Mutating a nanobody against an ArsR-type protein

The target is an HTH arsR-type domain-containing protein from Actinomycetes, possibly just one domain of it. Its binding site is mostly helical, with some loop residues, and mixes hydrophobic and charged side chains.

Target sequence: MLRTPTDETRLRILAWLKEPPAAADGVTADAVAERFSLPRPVAVTHLRLLEATGMLRTSRSAGRVRYHRDDVRIAEVARMFEKGW

Starting nanobody (VHH): QVQLVESGGGLVQAGGSLRLSCAASERSDDILIVGWFRQAPGKEREFVAAILLLLGLTDYADSVKGRFTISRDNNKNTISLQMNSLKPEDTAVYYCAAMLKISSPRRAEEYDHWGQGTQVTVSS

The two are predicted to dock like this:
């Protein structure tokens, strides 16, 4: 039925990060903000929540923070909530 | 300290419906998983349903799947358990619980904070 917009947005971010080139290179907070039409602080909040739970990892390149999927952790979390995955 | 308060319990005839609510009074932003458990007299506490608040993912015990729905109220800090097609076997004290980390939603020992419980009684 209904999810809050913030719950859906984080799922959409994770889904987008499966697609090239984001899957290979990771994304910056600015890229997320642009892709999802979000104020930058909102994009940062989503990314930090996903990082705090281990579903994203960060790297630093050229003075920028990039967020990458942790597919192992994401699969682990998904398995906890649906038997038989 | 996280404090959880359940409401919505009561007496209902078999086939009826009841909606339980769980509210957090403090540190609600730290909660990652909310679960519902139940305990009938003489039985062990059993898992009913859980929701991962970050992503909206849900899990249900087989015995309640298709009849119960866990959801987050958009007015925040309230998690509801809609219970339809109730059976006498659903009679129990229902507890909400909160996990401040992400771990298995079915394991009661992984939950950090518990409510005091609300009685649900289903008569035939």
């Amino acid at each position: 039925m209904l999810r809050t917009p913030t719950d859906e947005t984080r799922l959409r971010i994770l889904a987008w990060l499966k697609e090239p080139p984001a899957a290979a290179d990771g994304v910056t907070a600015d890229a997320v903000a642009e892709r999802f039409s979000l104020p930058r602080p909102v994009a940062v909040t989503h990314l930090r929540l996903l990082e705090a739970t281990g579903m994203l990892r960060t790297s630093r390149s050229a003075g920028r923070v990039r967020y990458h999927r942790d597919d192992v952790r994401i699969a682990e979390v998904a398995r906890m909530f649906e038997k038989g995955w | 300290q996280v404090q959880l308060v359940e409401s919505g319990g009561g007496l209902v005839q078999a086939g009826g419906s009841l909606r339980l609510s769980c509210a957090a009074s403090e540190r609600s932003d730290d909660i990652l998983i909310v679960g519902w458990f139940r305990q009938a007299p003489g039985k062990e506490r059993e898992f009913v349903a859980a929701i991962l608040l970050l992503l909206g993912l849900t899990d249900y015990a087989d015995s309640v799947k298709g009849r119960f729905t866990i959801s987050r109220d958009n007015n925040k800090n309230t998690i509801s358990l809609q219970m339809n097609s109730l059976k006498p076997e659903d009679t129990a004290v229902y507890y909400c619980a909160a996990m401040l980390k992400i771990s298995s939603p079915r394991r009661a020992e992984e939950y950090d904070h518990w409510g005091q419980g609300t009685q649900v009684t289903v008569s035939s």

Every structure and every effect on binding here comes from computation rather than measurement. Each mutant is built on and compared with the current lead, initially the starting nanobody, and its mutations carry forward only if it takes over that role.

Problem: How do L55W and T58K in CDR2, with I102E in CDR3, affect the nanobody?

Solution: Predicted affinity decreases sharply. Binder Leu55 originally nestles among target Arg10, Leu11, Leu14 and Met55, while binder Ile102 rests on target Thr53. The mutant cannot be placed reliably, so crowding by tryptophan or a misplaced charge remains a guess.

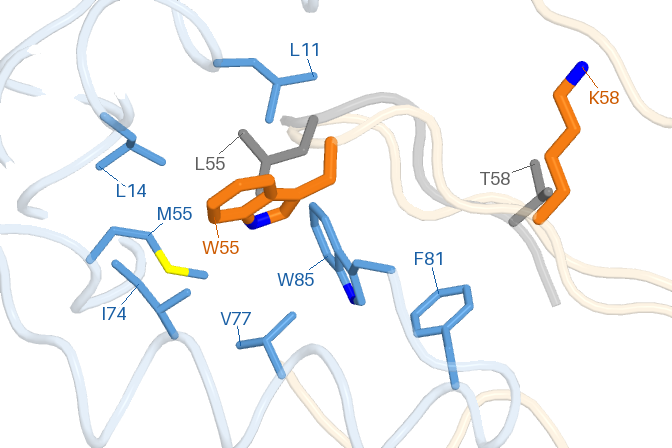
L55W and T58K with target Leu11, Leu14 and Phe81; old side chains are gray, new ones orange and target residues blue. In every panel, a dashed line is a polar contact in that particular model; the text follows the consensus of the predictions, so the two can differ.

Problem: What follows from I33Y in CDR1 with L53K and L54Y in CDR2?

Solution: Predicted affinity is far lower, again without a trustworthy pose. In the current lead, binder Ile33 meets target Phe81, and binder Leu54 lies against target Arg10, Leu49, Leu50, Thr53 and Met55. Tyrosines may fit these places poorly.

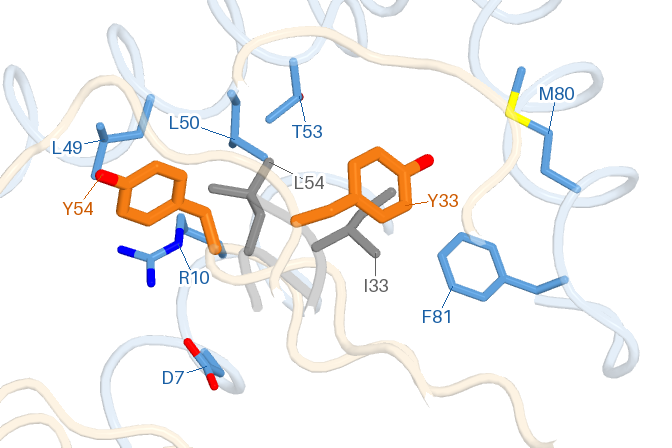
L54Y and I33Y with target Arg10, Leu49, Thr53 and Phe81.

Problem: What do A50Q, L53N and D59L do in CDR2?

Solution: Together they are predicted to diminish binding. Binder Gln50 hydrogen-bonds to the target's Met80 backbone, and binder Leu59 reaches target Glu82. However, the nanobody shifts, separating its Ile102 from target Thr53 and its Pro105 from target Phe81, which may outweigh the gains.

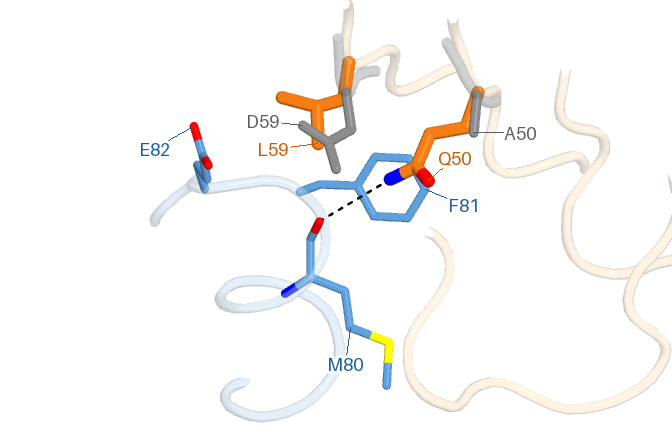
D59L and A50Q with target Met80, Phe81 and Glu82.

Problem: How do the CDR1 mutations L32F and I33S fare with L55I?

Solution: Predicted affinity decreases. Binder Phe32 settles against target Thr53, but the small, polar Ser33 only grazes target Phe81. Binder Ile55 gives up target Leu11 and Met55 while gaining Trp85. The lost hydrophobic packing plausibly costs more than the new contacts return.

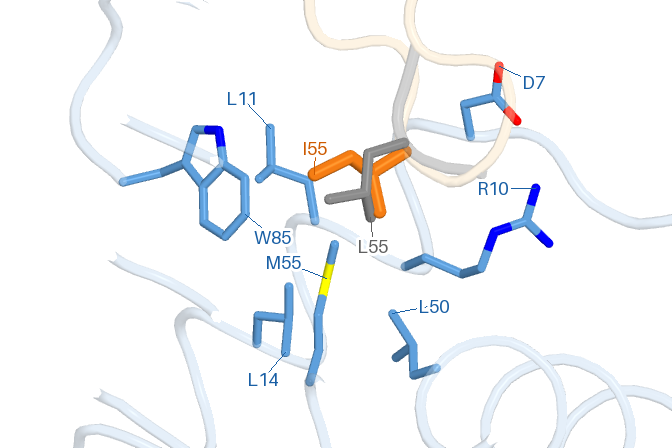
L55I with target Leu11, Leu14, Met55 and Trp85.

Problem: What happens with L53D and T58M in CDR2 plus R106Y in CDR3?

Solution: Predicted affinity is about the same. Binder Asp53 sits near the like-charged target Asp7, and the shifted nanobody loses its hydrogen bond to target Arg10 and its Leu55 contacts with target Leu11 and Leu14. New packing may compensate, as binder Leu55 meets target Val77 and binder Tyr106 meets target Lys83.

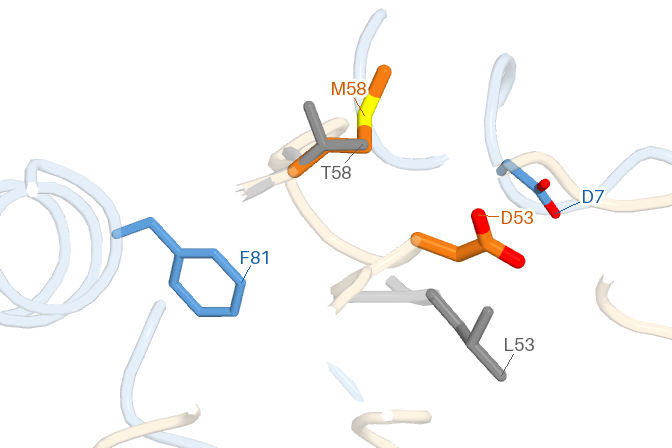
L53D and T58M with target Asp7 and Phe81, the old binder overlaid on the new pose.

Problem: What does L32Q alone do in CDR1?

Solution: It is predicted to boost binding, and this mutant becomes the current lead. Leucine and glutamine both merely brush target Thr53, so contacts do not explain the gain. A polar amide may suit a lightly buried position.

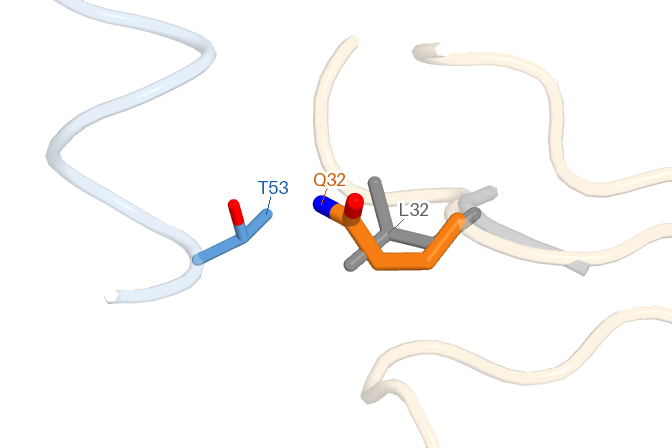
L32Q with target Thr53.

Problem: How does the design respond to I51V, L54V and L57V in CDR2?

Solution: Predicted affinity increases, and all three are kept. Binder Val54 retains the backbone hydrogen bond to target Arg10 and stays against Leu49, Leu50 and Thr53, though its packing with Arg10 and Met55 is gone. Binder Val51 still skims target Phe81, and binder Val57 still leans on it. Smaller side chains may seat the loop more easily, but no single mutation can be credited.

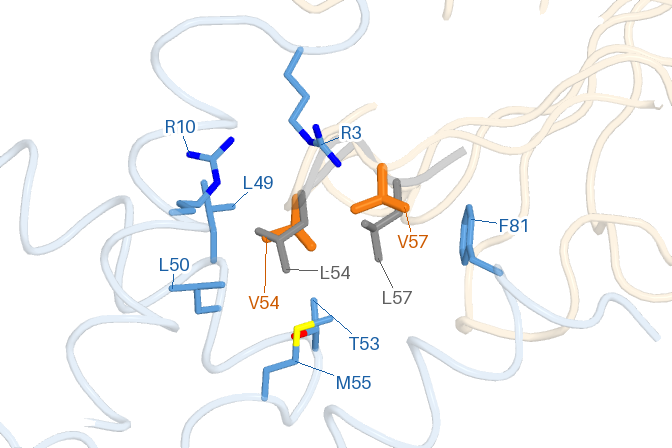
L54V and L57V with target Arg10, Leu49, Leu50, Thr53 and Phe81.

Problem: What is the effect of S103L in CDR3?

Solution: Predicted affinity hardly moves. Either side chain makes only glancing contact with target Met80, so leucine probably buries little. Elsewhere, binder Arg72 picks up target Leu2 while binder Val54 loses target Leu50.

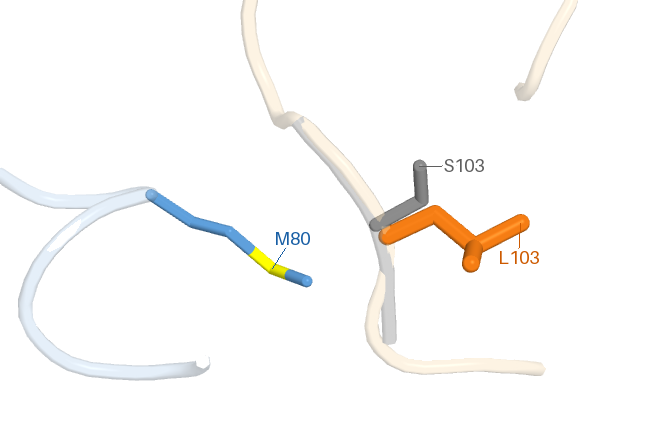
S103L with target Met80.

Problem: What comes of V54Y in CDR2?

Solution: Predicted affinity is lower. Binder Tyr54 keeps the backbone bond to target Arg10 and the contacts with Leu49 and Thr53, but loses Leu50. This patch seems to accommodate an aliphatic side chain better than a large ring.

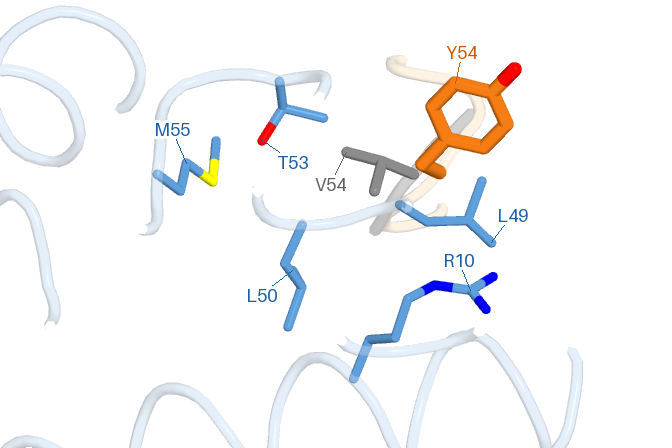
V54Y with target Arg10, Leu49, Leu50 and Thr53.

Problem: How do I33V, L52M and S104E, one in each CDR, fare?

Solution: Predicted affinity is essentially unchanged. Binder Val33 and Met52 preserve contact with target Phe81, and the methionine adds target Val77. Binder Glu104 forms a salt bridge with target Arg79 and presses against Met80. Added contacts alone do not guarantee a predicted gain.

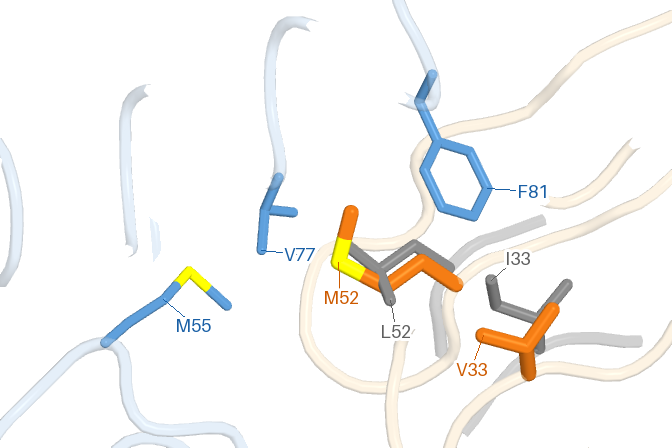
L52M and I33V with target Met55, Val77 and Phe81.

Problem: What does D59W do in CDR2?

Solution: It is predicted to diminish binding. Binder Trp59 touches target Phe81, as aspartate does, and adds Glu82. These contacts leave the decline unexplained, though the bulky ring may be awkward here.

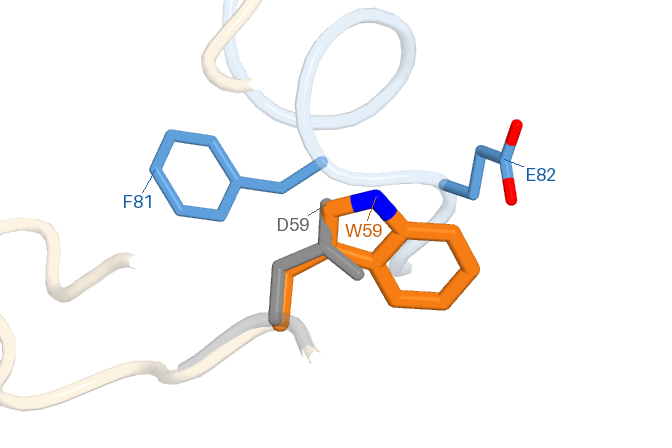
D59W with target Phe81 and Glu82.

Problem: What happens when I33V and S104E accompany V57W in CDR2?

Solution: Predicted affinity is higher, and all three enter the current lead. Where binder Val57 reaches only target Phe81, Trp57 spans target Leu11, Val77, Ala78 and Phe81 in a shifted pose. Binder Val33 stays on target Phe81, and binder Glu104 just grazes target Met80. Tryptophan covering this hydrophobic surface is a likely explanation, although it is not tested alone.

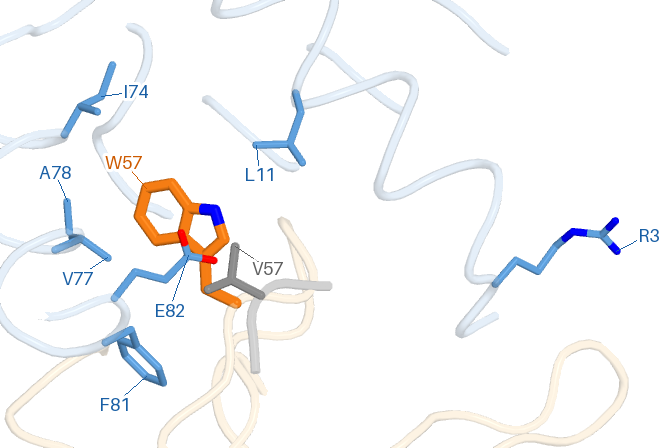
V57W with target Leu11, Val77, Ala78 and Phe81.

Problem: How does T58Q in CDR2 compare?

Solution: Predicted affinity holds steady. Binder Thr58 lightly touches target Phe81 and Glu82, whereas Gln58 lies against target Leu2, and binder Trp57 gains target Lys83. These loop contacts apparently add little.

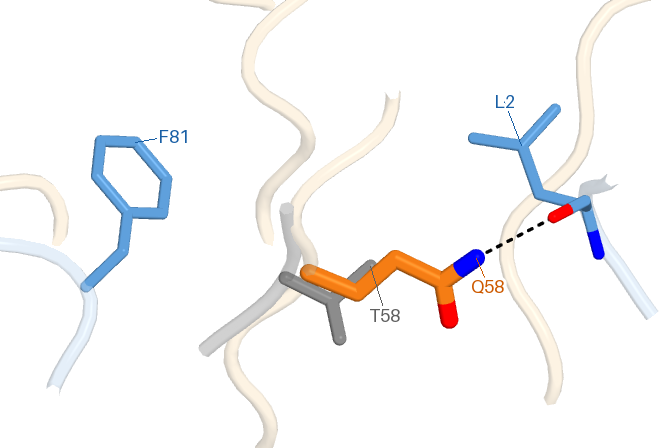
T58Q with target Leu2 and Phe81.

Problem: What if V33I restores the original CDR1 residue?

Solution: Predicted affinity stays level, so valine remains. The pose moves and binder Ile102 gains target Met80, but both side chains at binder position 33 meet target Phe81 and appear interchangeable.

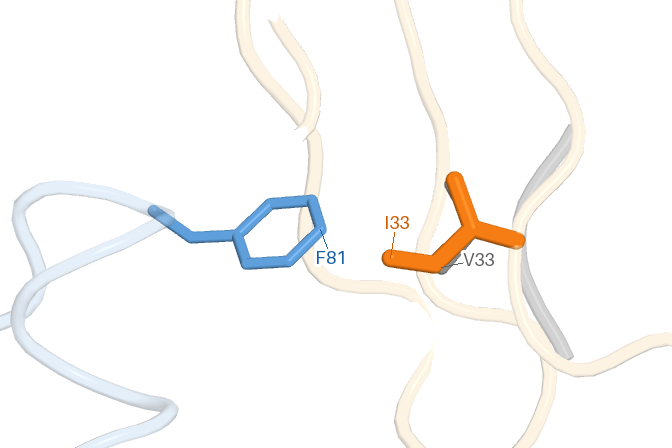
V33I with target Phe81.

Problem: What does D59L do on its own?

Solution: Predicted affinity increases, and the mutation is kept. Binder Asp59 by now only skirts target Met80 and Phe81, while Leu59 sits against Phe81 and Glu82. Binder Trp57 gains target Lys83, and backbone hydrogen bonds link binder Thr58 to target Lys83 and binder Ile102 to target Arg73. A medium-sized hydrophobic residue seems to suit this spot. The earlier decline with D59L may reflect its companion mutations or the different background.

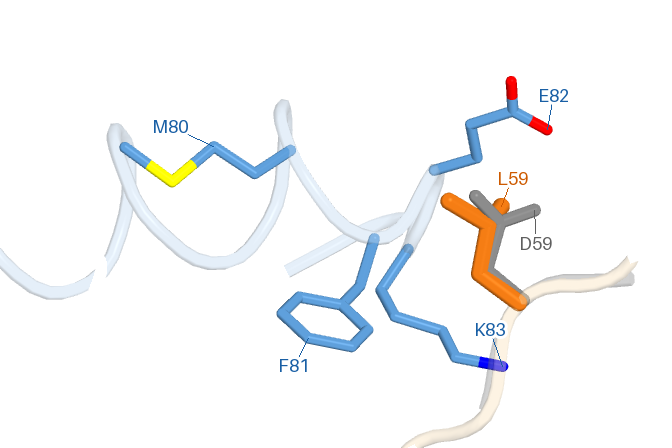
D59L with target Met80, Phe81, Glu82 and Lys83.

Problem: What results from L55Y and G56L in CDR2 with R106V in CDR3?

Solution: Predicted affinity is much lower. Binder Tyr55 adds target Leu50, binder Leu56 meets target Asp7, and binder Glu104 pairs with target Arg79. However, replacing binder Arg106 removes its salt bridge with target Glu82 and its hydrogen bond to the Met80 backbone, and binder Thr58 loses its bond to target Lys83. These polar losses, or strain in CDR2, could be responsible.

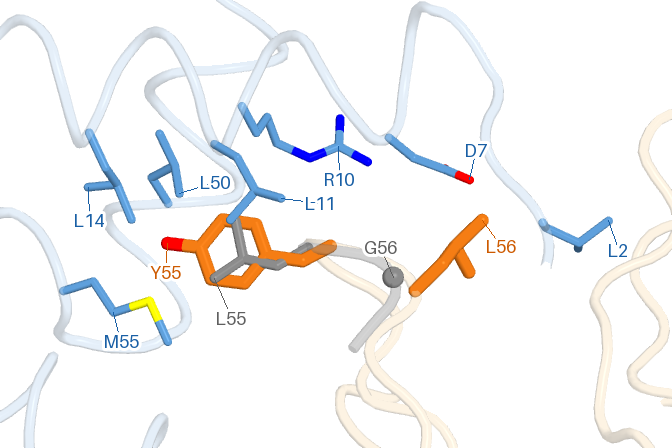
L55Y and G56L with target Asp7, Arg10, Leu11 and Leu50.

Problem: How do L53I, V54E and T58I in CDR2 fare?

Solution: They are predicted to diminish binding. Binder Glu54 gains a salt bridge with target Arg10 but loses Leu50. Hydrogen bonds also vanish between binder position 58 and target Lys83, and between binder Gln32 and target Ala52. The charge pair may not repay placing a carboxylate beside leucines.

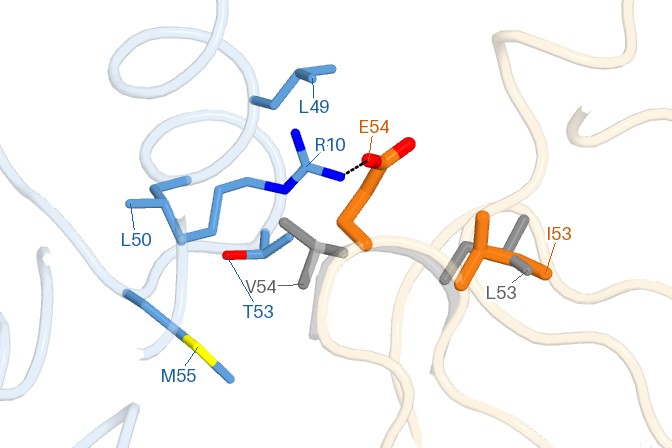
V54E and L53I with target Arg10, Leu49, Leu50 and Thr53.

Problem: What is the effect of Q32I in CDR1?

Solution: Predicted affinity decreases. In the current lead, binder Gln32 rests on target Thr53 and hydrogen-bonds to the Ala52 backbone. Isoleucine keeps target Thr53 and adds Met1 but cannot make that bond, suggesting that the amide matters.

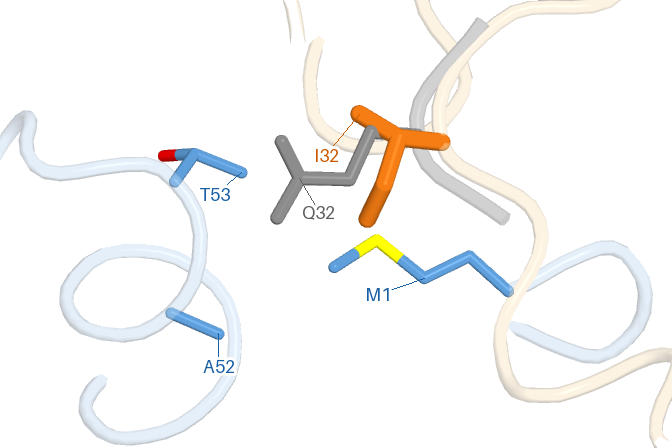
Q32I with target Met1, Ala52 and Thr53.

Problem: What follows from L52F and L55P in CDR2 with S103Q in CDR3?

Solution: Predicted affinity decreases steeply. Binder Phe52 extends from target Phe81 to Thr53, Met55 and Val77, but binder Pro55 keeps only target Leu11, abandoning Arg10, Leu14 and Met55. Binder Thr58 loses its bond to target Lys83, while binder Gln103 stays peripheral. Proline may both underfill the site and distort the loop.

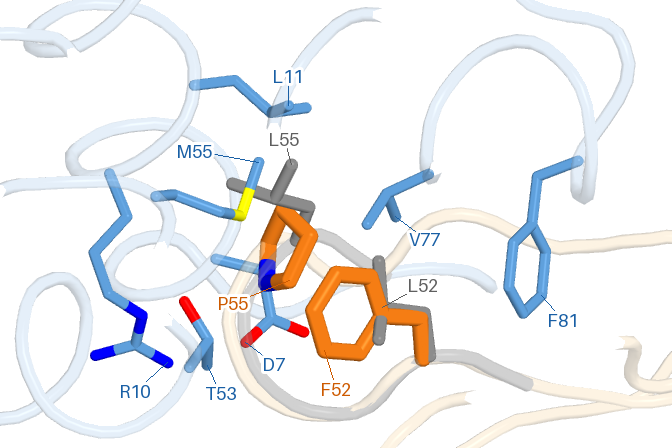
L55P and L52F with target Arg10, Leu11, Met55 and Phe81.

The best design overall carries L32Q, I33V, I51V, L54V, L57W, D59L and S104E, and its predicted affinity is far higher than the starting nanobody's.

Final sequence: QVQLVESGGGLVQAGGSLRLSCAASERSDDIQVVGWFRQAPGKEREFVAAVLLVLGWTLYADSVKGRFTISRDNNKNTISLQMNSLKPEDTAVYYCAAMLKISEPRRAEEYDHWGQGTQVTVSS

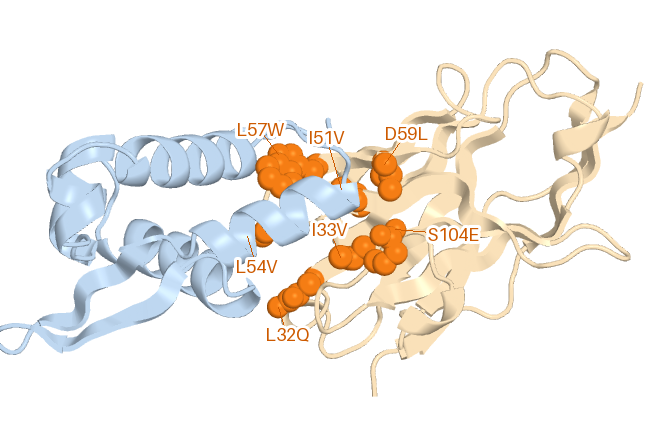
The final complex, with the target pale blue, the binder pale orange and side chains that differ from the start as orange spheres.

Against this target, the predictions favor a hydrophobic CDR2 with well-matched side-chain sizes. That means a compact valine at binder position 54 beside target Leu49 and Leu50, leucine at 55 against target Leu11, Leu14 and Met55, and tryptophan at 57 across target Val77, Ala78 and Phe81. Binder Val33, Leu52, Leu59 and Pro105 surround target Phe81 with further nonpolar surface.

Around this core, they favor polar links from binder Gln32 to target Ala52 and from binder Arg106 to target Met80 and Glu82, with backbone hydrogen bonds to target Arg10, Arg73 and Lys83. They disfavor tyrosine at binder position 54, tryptophan at 59 and aliphatic residues at 32. Every mutant replacing binder Leu55 also has lower predicted affinity, though always alongside other mutations.